The target is the ribonuclease VapC from Pseudomonadota.

Target sequence: MMLLDTVVLSELRKARPNPGVVAYLKSQAAETVFLSALTIGEIEAGIERQRRVAPEFAGELARWLALMELQFAPFILPVTPAIAKLWGRLCVQTGNKGIDNLIAATALCHNLTVVTRNVKDFELTGVRVFDPFSLPDAGGTAG

Starting minibinder sequence: EEVEVEVYIEEEDEKNRIWIYVRVGDRFYEIFVRKDKDNGTVIKPLLLDLILLMARGKKVRVRIYRRKR

Folding the sequences together gives this model.
């Protein structure tokens, strides 16, 4: 069971999505993939930043997001009081008040693995992580 | 002139999902569709709206490719 972060979900609307990320997501059953409501908000913020400079592209992204919201609706997890309390504890324990701790708190409360490119951002939270961008090519030449 | 729109539909029964890829020129979107929802009547108007926005007001020729397992 997994919780996608914003970077992973956003790969699905890129001109050249990472093929490992797409293949990974396609290998998962529909009921095993969750989103945080915060991810919806992060994408909406990105759309809002585009409205002035690229209004047609912002419109495309808004329609894409609406489609993804409808398809993920029962699997879009809200921030509950229990999640917010764990978030508060993680912020003190890690020394970080960022949104990543709230993603981690959501995943911990629901026993999910966070699917993210930014593994180091979750190291101190104790949450399980998986980086779909680090599939076979990354393992061959890391220096 | 006309803009070609490619729509690829991949359906996999064991994963309870349909995967839709929509492409217009060098722009495209991947759309996850849950199989167990009544999504055919709900997603069609939104998907059409996205396609028309991607076409930028030009006439469209739509090609649909389906794969089912």
């Amino acid at each position: 069971m997994m919780l996608l972060d914003t970077v992973v979900l956003s790969e699905l609307r890129k001109a050249r999505p990472n093929p490992g990320v797409v293949a990974y997501l396609k290998s998962q059953a529909a009921e095993t993939v969750f989103l945080s409501a915060l991810t919806i908000g992060e994408i909406e913020a990105g759309i809002e930043r585009q409205r002035r400079v690229a209004p047609e592209f912002a419109g495309e992204l808004a329609r894409w997001l609406a489609l993804m919201e409808l398809q993920f609706a029962p699997f879009i997890l809200p921030v509950t009081p229990a999640i917010a309390k764990l978030w508060g504890r993680l912020c003190v324990q890690t020394g970080n008040k960022g949104i990543d701790n709230l993603i981690a708190a959501t995943a911990l409360c629901h026993n999910l693995t966070v699917v993210t490119r930014n593994v180091k951002d979750f190291e101190l939270t104790g949450v399980r992580v998986f980086d779909p961008f680090s599939l076979p090519d990354a393992g061959g030449t890391a220096g | 002139e006309e803009v070609e729109v490619e729509v690829y539909i991949e359906e996999e029964d064991e994963k309870n999902r349909i995967w839709i890829y929509v492409r217009v020129g060098d722009r495209f979107y991947e759309i996850f569709v849950r199989k167990d929802k009544d999504n055919g009547t709900v997603i069609k108007p939104l998907l059409l709206d996205l396609i028309l926005l991607m076409a930028r007001g030009k006439k469209v020729r739509v090609r649909i490719y389906r794969r089912k397992r």

Every structure and every effect on binding described here is computed, not measured in an experiment.

Does binding get worse or better with the binder mutation D49R?

Prediction: Worse, most likely. Asp49, on the binder's helix, forms a salt bridge with target Arg63. Arginine would put two positive charges together, which may explain why the variant cannot be reliably placed on the target.

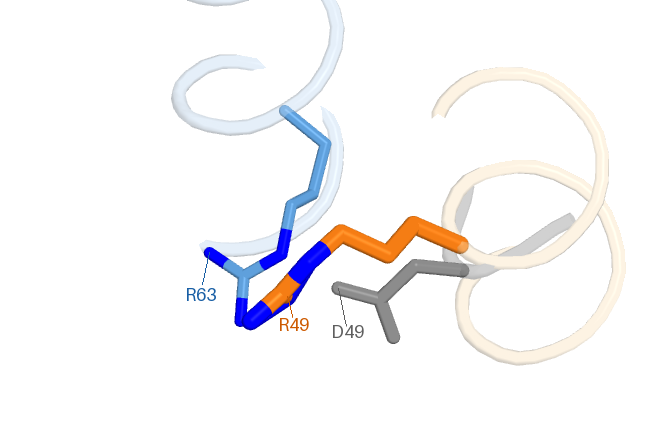
D49R overlaid on the baseline pose near target Arg63, with the old side chain gray, the new one orange and the target blue. Here and below, any dashes link polar atoms that lie close in one sampled model; some don't hold up in repeat predictions, and the text doesn't count them.

What do R34V and N39L together do to complex formation?

Prediction: It is disfavoured. Arg34, on the binder's third strand, touches target Gln71 and Phe75, and its backbone hydrogen-bonds to Gln71; binder loop residue Asn39 has no steady contact. No dependable pose emerges, and neither mutation can be blamed alone.

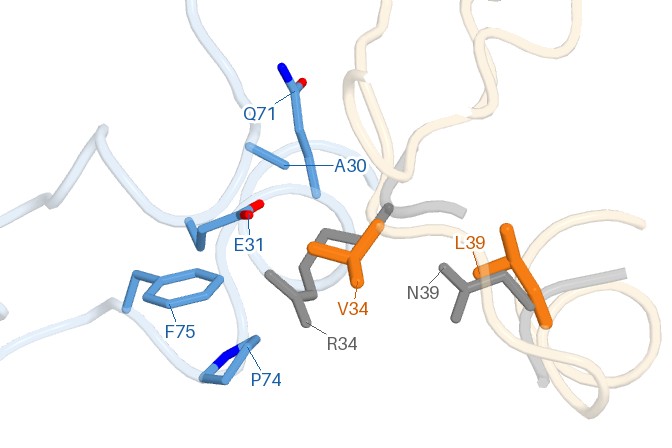
R34V and N39L, with target Ala30, Gln71 and Phe75.

How does R34S affect recognition of the target?

Prediction: Recognition suffers. Replacing binder Arg34 is enough by itself to leave the pose uncertain. Serine may be too short to cover the surface around target Gln71 and Phe75.

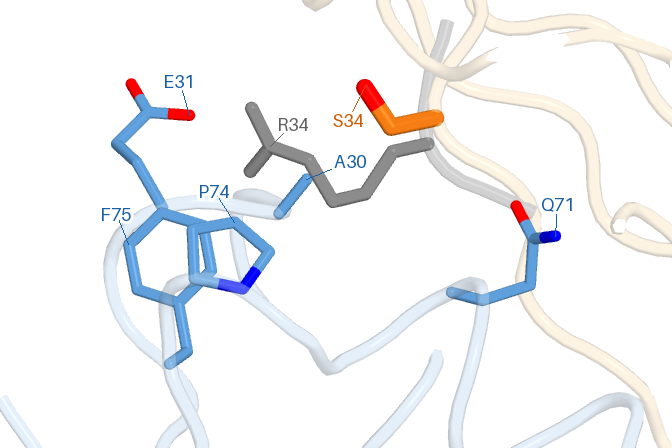
R34S overlaid on the baseline pose near target Gln71 and Phe75.

Verdict on R27K with F28L?

Prediction: Detrimental. On the binder's third strand, Arg27 pairs with target Glu60, while Phe28 rests on the target loop at Lys14, Ala15 and Pro17. The mutations preserve charge and hydrophobic character, yet yield no trustworthy pose to show which one matters.

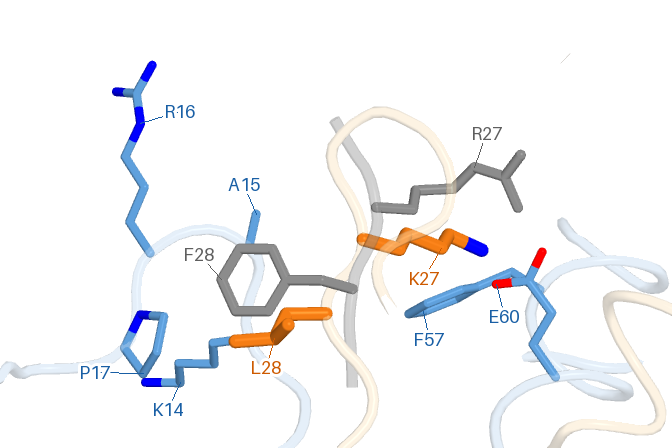
R27K and F28L overlaid on the baseline pose, with target Lys14, Pro17 and Glu60.

Would M54K tighten or loosen the grip on the target?

Prediction: Loosen it. Met54, on the binder's helix, lies against target Glu60. Lysine might seem a natural partner for that acid, but the variant finds no convincing pose.

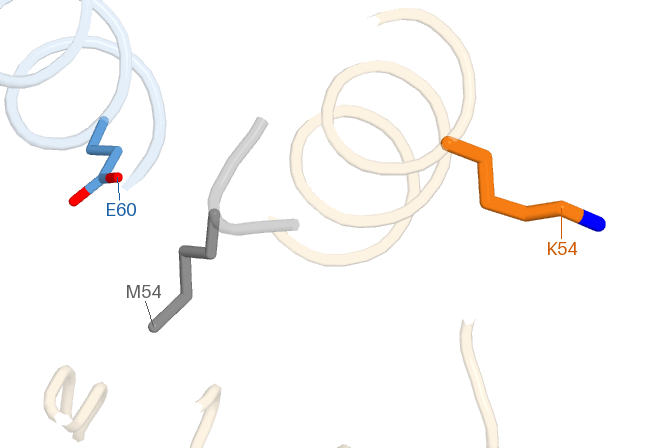
M54K overlaid on the baseline pose beside target Glu60.

Would you keep the E30Y variant or drop it?

Prediction: Keep it; modelled binding improves, and this variant replaces the start as the baseline. Like the glutamate, Tyr30 on the binder's third strand touches target Leu12 and Val22 and makes backbone hydrogen bonds to Leu12 and Trp64. It adds a hydrogen bond to target Lys26, and its ring probably suits this hydrophobic patch better than a charge does.

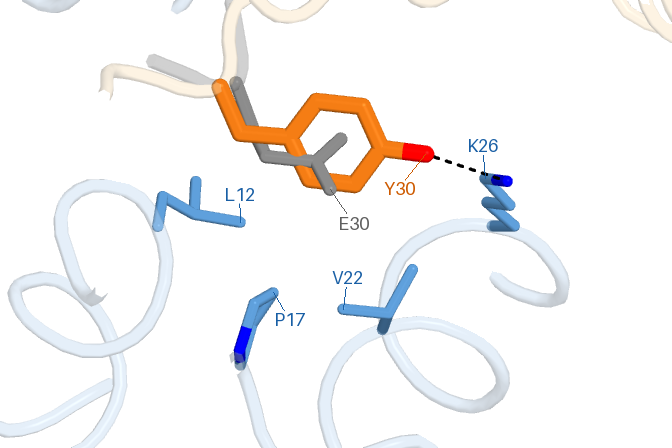
E30Y among target Leu12, Pro17, Val22 and Lys26.

Can you tell whether binding gets worse or better with L53S?

Prediction: Better, most likely, so the mutation carries forward. Leu53, on the binder's helix, touches target Gly59, Glu60 and Arg63, whereas serine reaches only Arg63. A polar residue may be more at home on this charged surface, even with less contact.

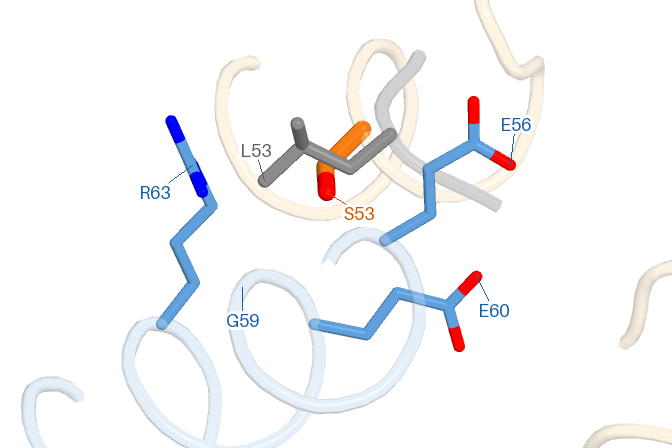
L53S facing target Gly59, Glu60 and Arg63.

What outcome do you expect for complex formation with F32W?

Prediction: Essentially unaffected, and the baseline stays. Phe32, on the binder's third strand, sits against target Met68, Gln71 and Phe72. Tryptophan trades Met68 for target Val33 and adds a backbone hydrogen bond to Gln71, so either aromatic side chain seems to serve.

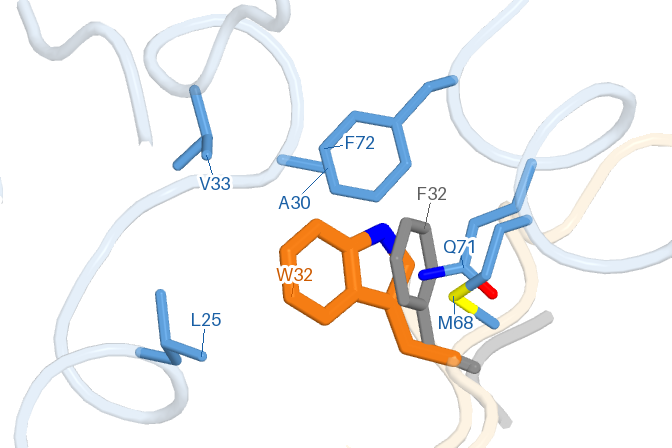
F32W among target Val33, Met68, Gln71 and Phe72.

How well does the binder recognise the target after E12D and R34Y?

Prediction: Recognition improves, and both mutations join the baseline. Position 12, on the binder's first strand, only grazes target Lys26 before and after. Binder Tyr34 leans on target Ala30, giving up arginine's contacts with Gln71 and Phe75. Given the serine result, a large side chain may be useful here, but neither mutation is tested alone.

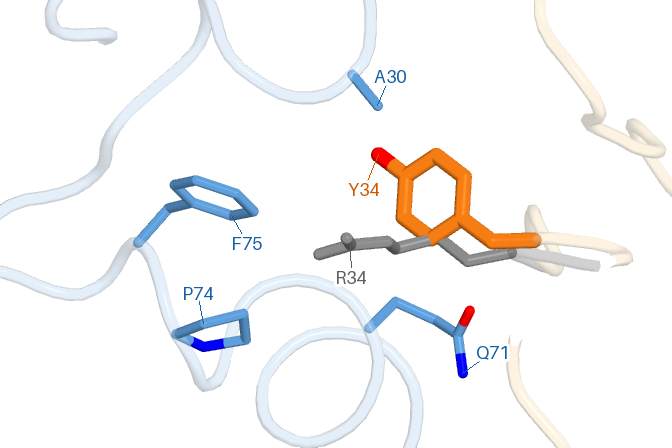
R34Y with target Ala30, Gln71 and Phe75.

Your verdict on Y8W with R27K?

Prediction: Strongly detrimental. Position 8, on the binder's first strand, has no lasting target contact with either residue, and binder Lys27 retains the salt bridge to target Glu60. Nearby, binder Tyr29 loses its hold on Glu60, and binder Tyr30 its backbone hydrogen bond to target Trp64. These losses may matter, but cannot be traced to one mutation.

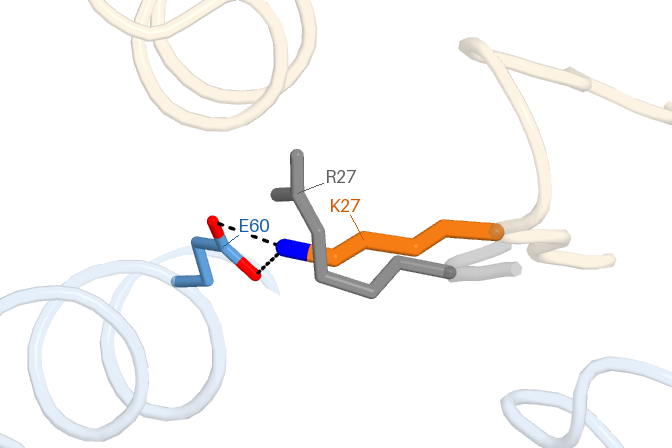
R27K beside target Glu60.

Does F32L tighten or loosen the grip?

Prediction: It loosens it. Binder Phe32 nestles against target Met68, Gln71 and Phe72, while leucine merely brushes the first two. The smaller side chain probably fills this space less well than a ring.

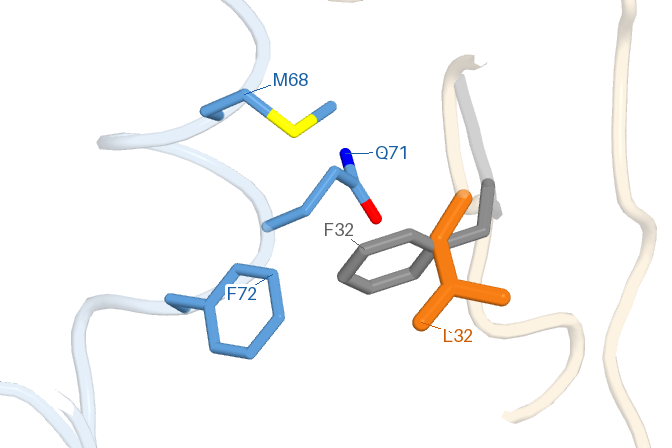
F32L with target Met68, Gln71 and Phe72.

Should L50W be kept or dropped?

Prediction: Drop it; computed binding suffers badly. Leu50, on the binder's helix, touches target Glu60, Arg63 and Leu67; tryptophan meets Arg63 and Trp64. Binder Arg27 and Phe28 also lose packing contacts, suggesting that the extra bulk disturbs the third strand's fit.

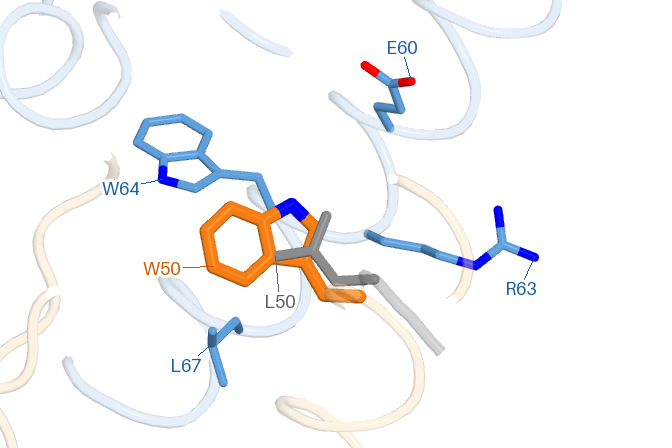
L50W among target Glu60, Arg63, Trp64 and Leu67.

Is binding worse or better with F28S?

Prediction: Better, most likely, and this becomes the baseline. Binder Phe28 lies across target Lys14, Ala15 and Pro17, whereas serine hydrogen-bonds to the backbone of Lys14 and Ala15. Loops often expose backbone groups, and a small hydroxyl side chain appears to suit these better than a ring.

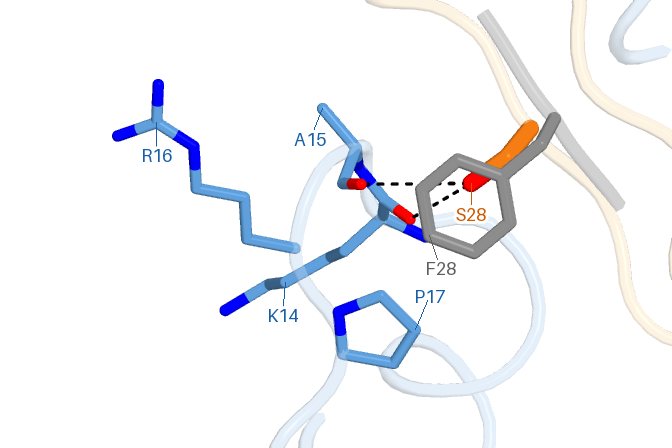
F28S beside target Lys14, Ala15, Arg16 and Pro17.

What does R27K alone do to complex formation?

Prediction: It is disfavoured. Binder Arg27 lies against target Glu60 and forms a salt bridge with it, but lysine here hardly reaches Glu60 or Phe57. Arginine's longer reach and broad guanidinium group seem to matter beyond its charge.

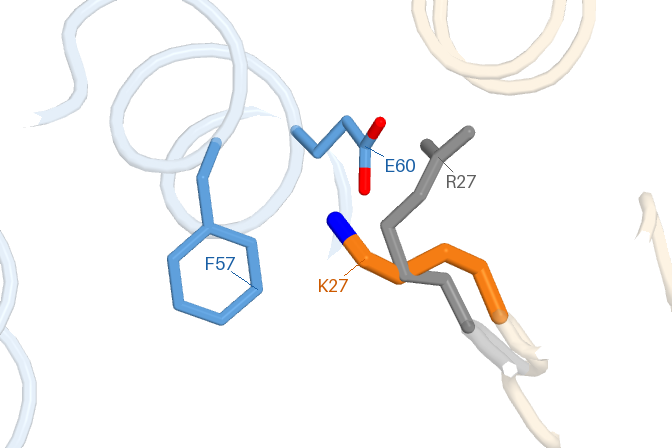
R27K with target Phe57 and Glu60.

How does F32W affect recognition now that the baseline has changed?

Prediction: Recognition looks essentially the same, so binder Phe32 stays. Tryptophan keeps the contacts with target Gln71 and Phe72, adds Leu12 and Met68, and hydrogen-bonds to Gln71. Losses elsewhere may offset this: binder Trp19 leaves target Leu12, and binder Ser28 loses its bond to target Ala15.

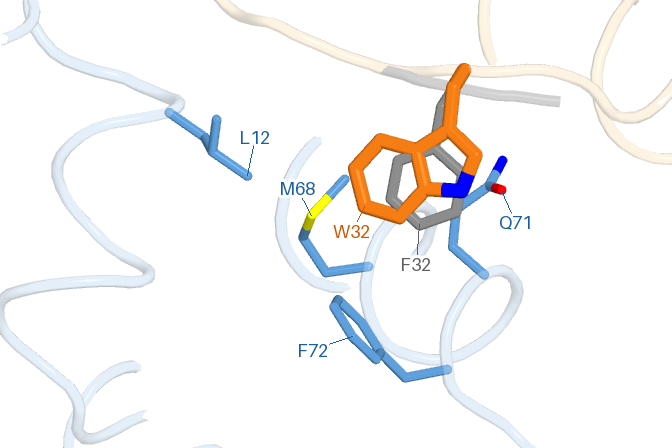
F32W among target Leu12, Met68, Gln71 and Phe72.

Verdict on E10W with F32L?

Prediction: Strongly detrimental. Glu10, on the binder's first strand, forms a salt bridge with target Lys26, which tryptophan can only lie against. Binder Leu32 keeps target Phe72 but loses Gln71. F32L is unfavourable alone on an earlier baseline, and the missing salt bridge plausibly adds to the cost.

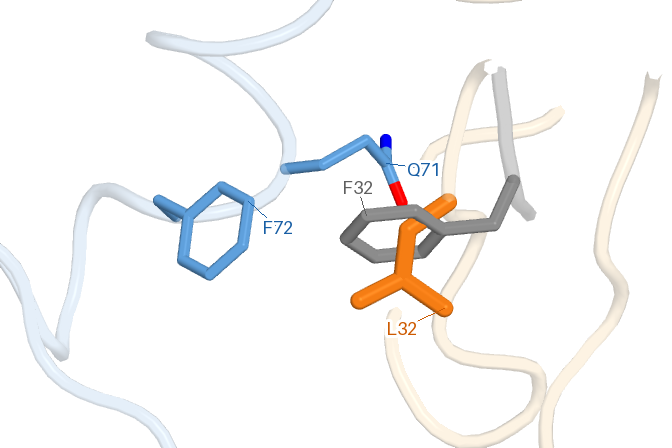
F32L beside target Gln71 and Phe72.

Would M54R make the grip tighter or looser?

Prediction: Much looser. Binder Met54 rests on target Glu60, and with arginine the complex has no reliable arrangement. Both positive replacements fare poorly, perhaps because binder Arg27 and Arg56 already bring positive charge to that acid.

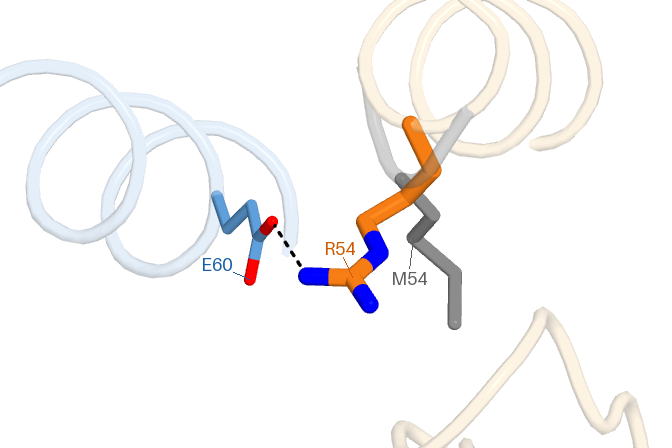
M54R overlaid on the baseline pose beside target Glu60.

With Ser28 now in the binder, would you keep L50W or drop it?

Prediction: Drop it; binding is again expected to suffer greatly. Binder Leu50 touches target Glu60 and Arg63, while tryptophan spans Arg63, Trp64 and Leu67 and hydrogen-bonds to the Glu60 backbone. However, binder Tyr29 loses its contacts with Glu60, and binder Arg27 its packing there. Once more, bulk seems to come at the third strand's expense.

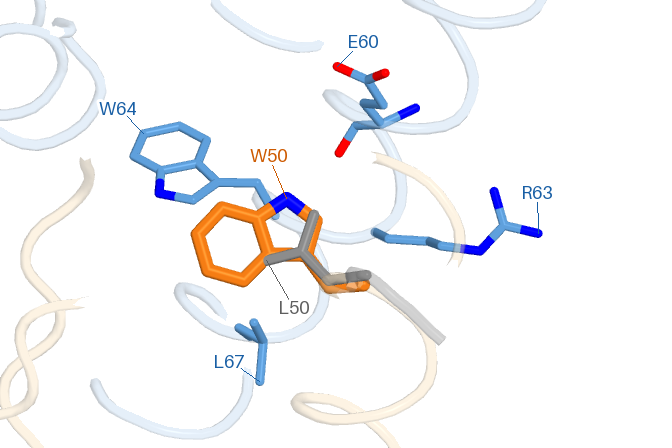
L50W with target Glu60, Arg63, Trp64 and Leu67.

Does binding get worse or better with S53H?

Prediction: Most likely neither, so binder Ser53 remains. Serine touches only target Arg63; histidine adds Gly59, Glu60 and a hydrogen bond to the Glu56 backbone. Since the larger residue does about as well, leucine's drawback is more plausibly its hydrophobicity than its size.

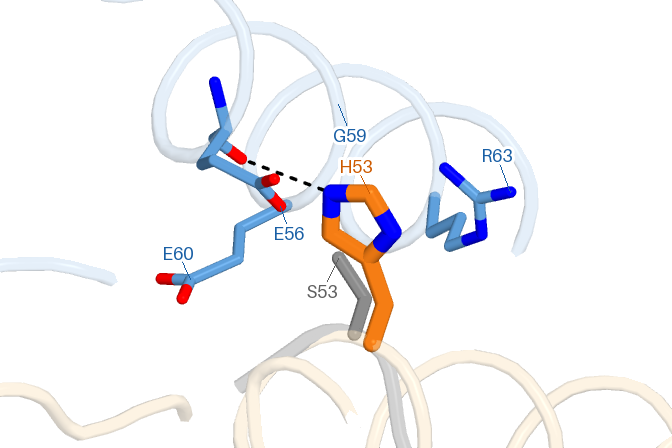
S53H facing target Glu56, Gly59, Glu60 and Arg63.

The best design overall carries E12D, F28S, E30Y, R34Y and L53S, and is predicted to bind far better than the start, with a confidently modelled interface.

Final sequence: EEVEVEVYIEEDDEKNRIWIYVRVGDRSYYIFVYKDKDNGTVIKPLLLDLILSMARGKKVRVRIYRRKR

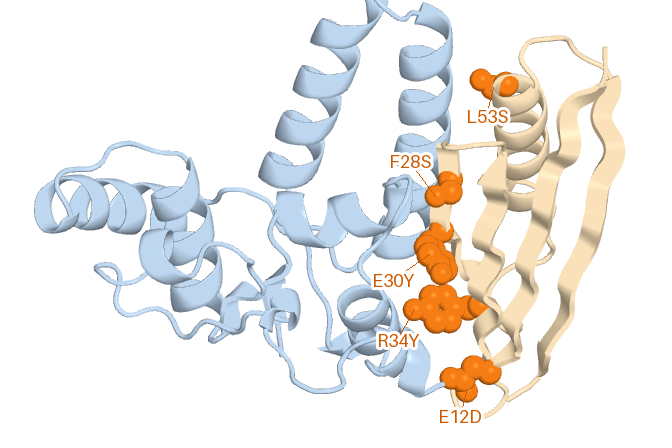
The final complex, with the target pale blue, the binder pale orange and the side chains that differ from the start as orange spheres.

The predictions favour an interface carried by the binder's third strand and helix. Along the strand, they prefer arginine at 27, joining binder Tyr29 on target Glu60; a small hydrogen-bonding residue at 28 for the target's loop backbone; tyrosine at 30 against target Leu12 and Val22; and an aromatic ring at 32 against target Gln71 and Phe72. Position 34 seems to want a large side chain. Binder Glu10 looks worth keeping opposite target Lys26, although it is never changed alone.

On the binder's helix, the predictions favour aspartate at 49 near target Arg63, leucine at 50, a polar residue at 53 and methionine at 54. They argue against positive charge at 49 or 54, tryptophan at 50, lysine at 27, leucine at 32 and serine at 34. Extra contacts at one position do not ensure better predicted binding, especially when neighbouring residues lose theirs.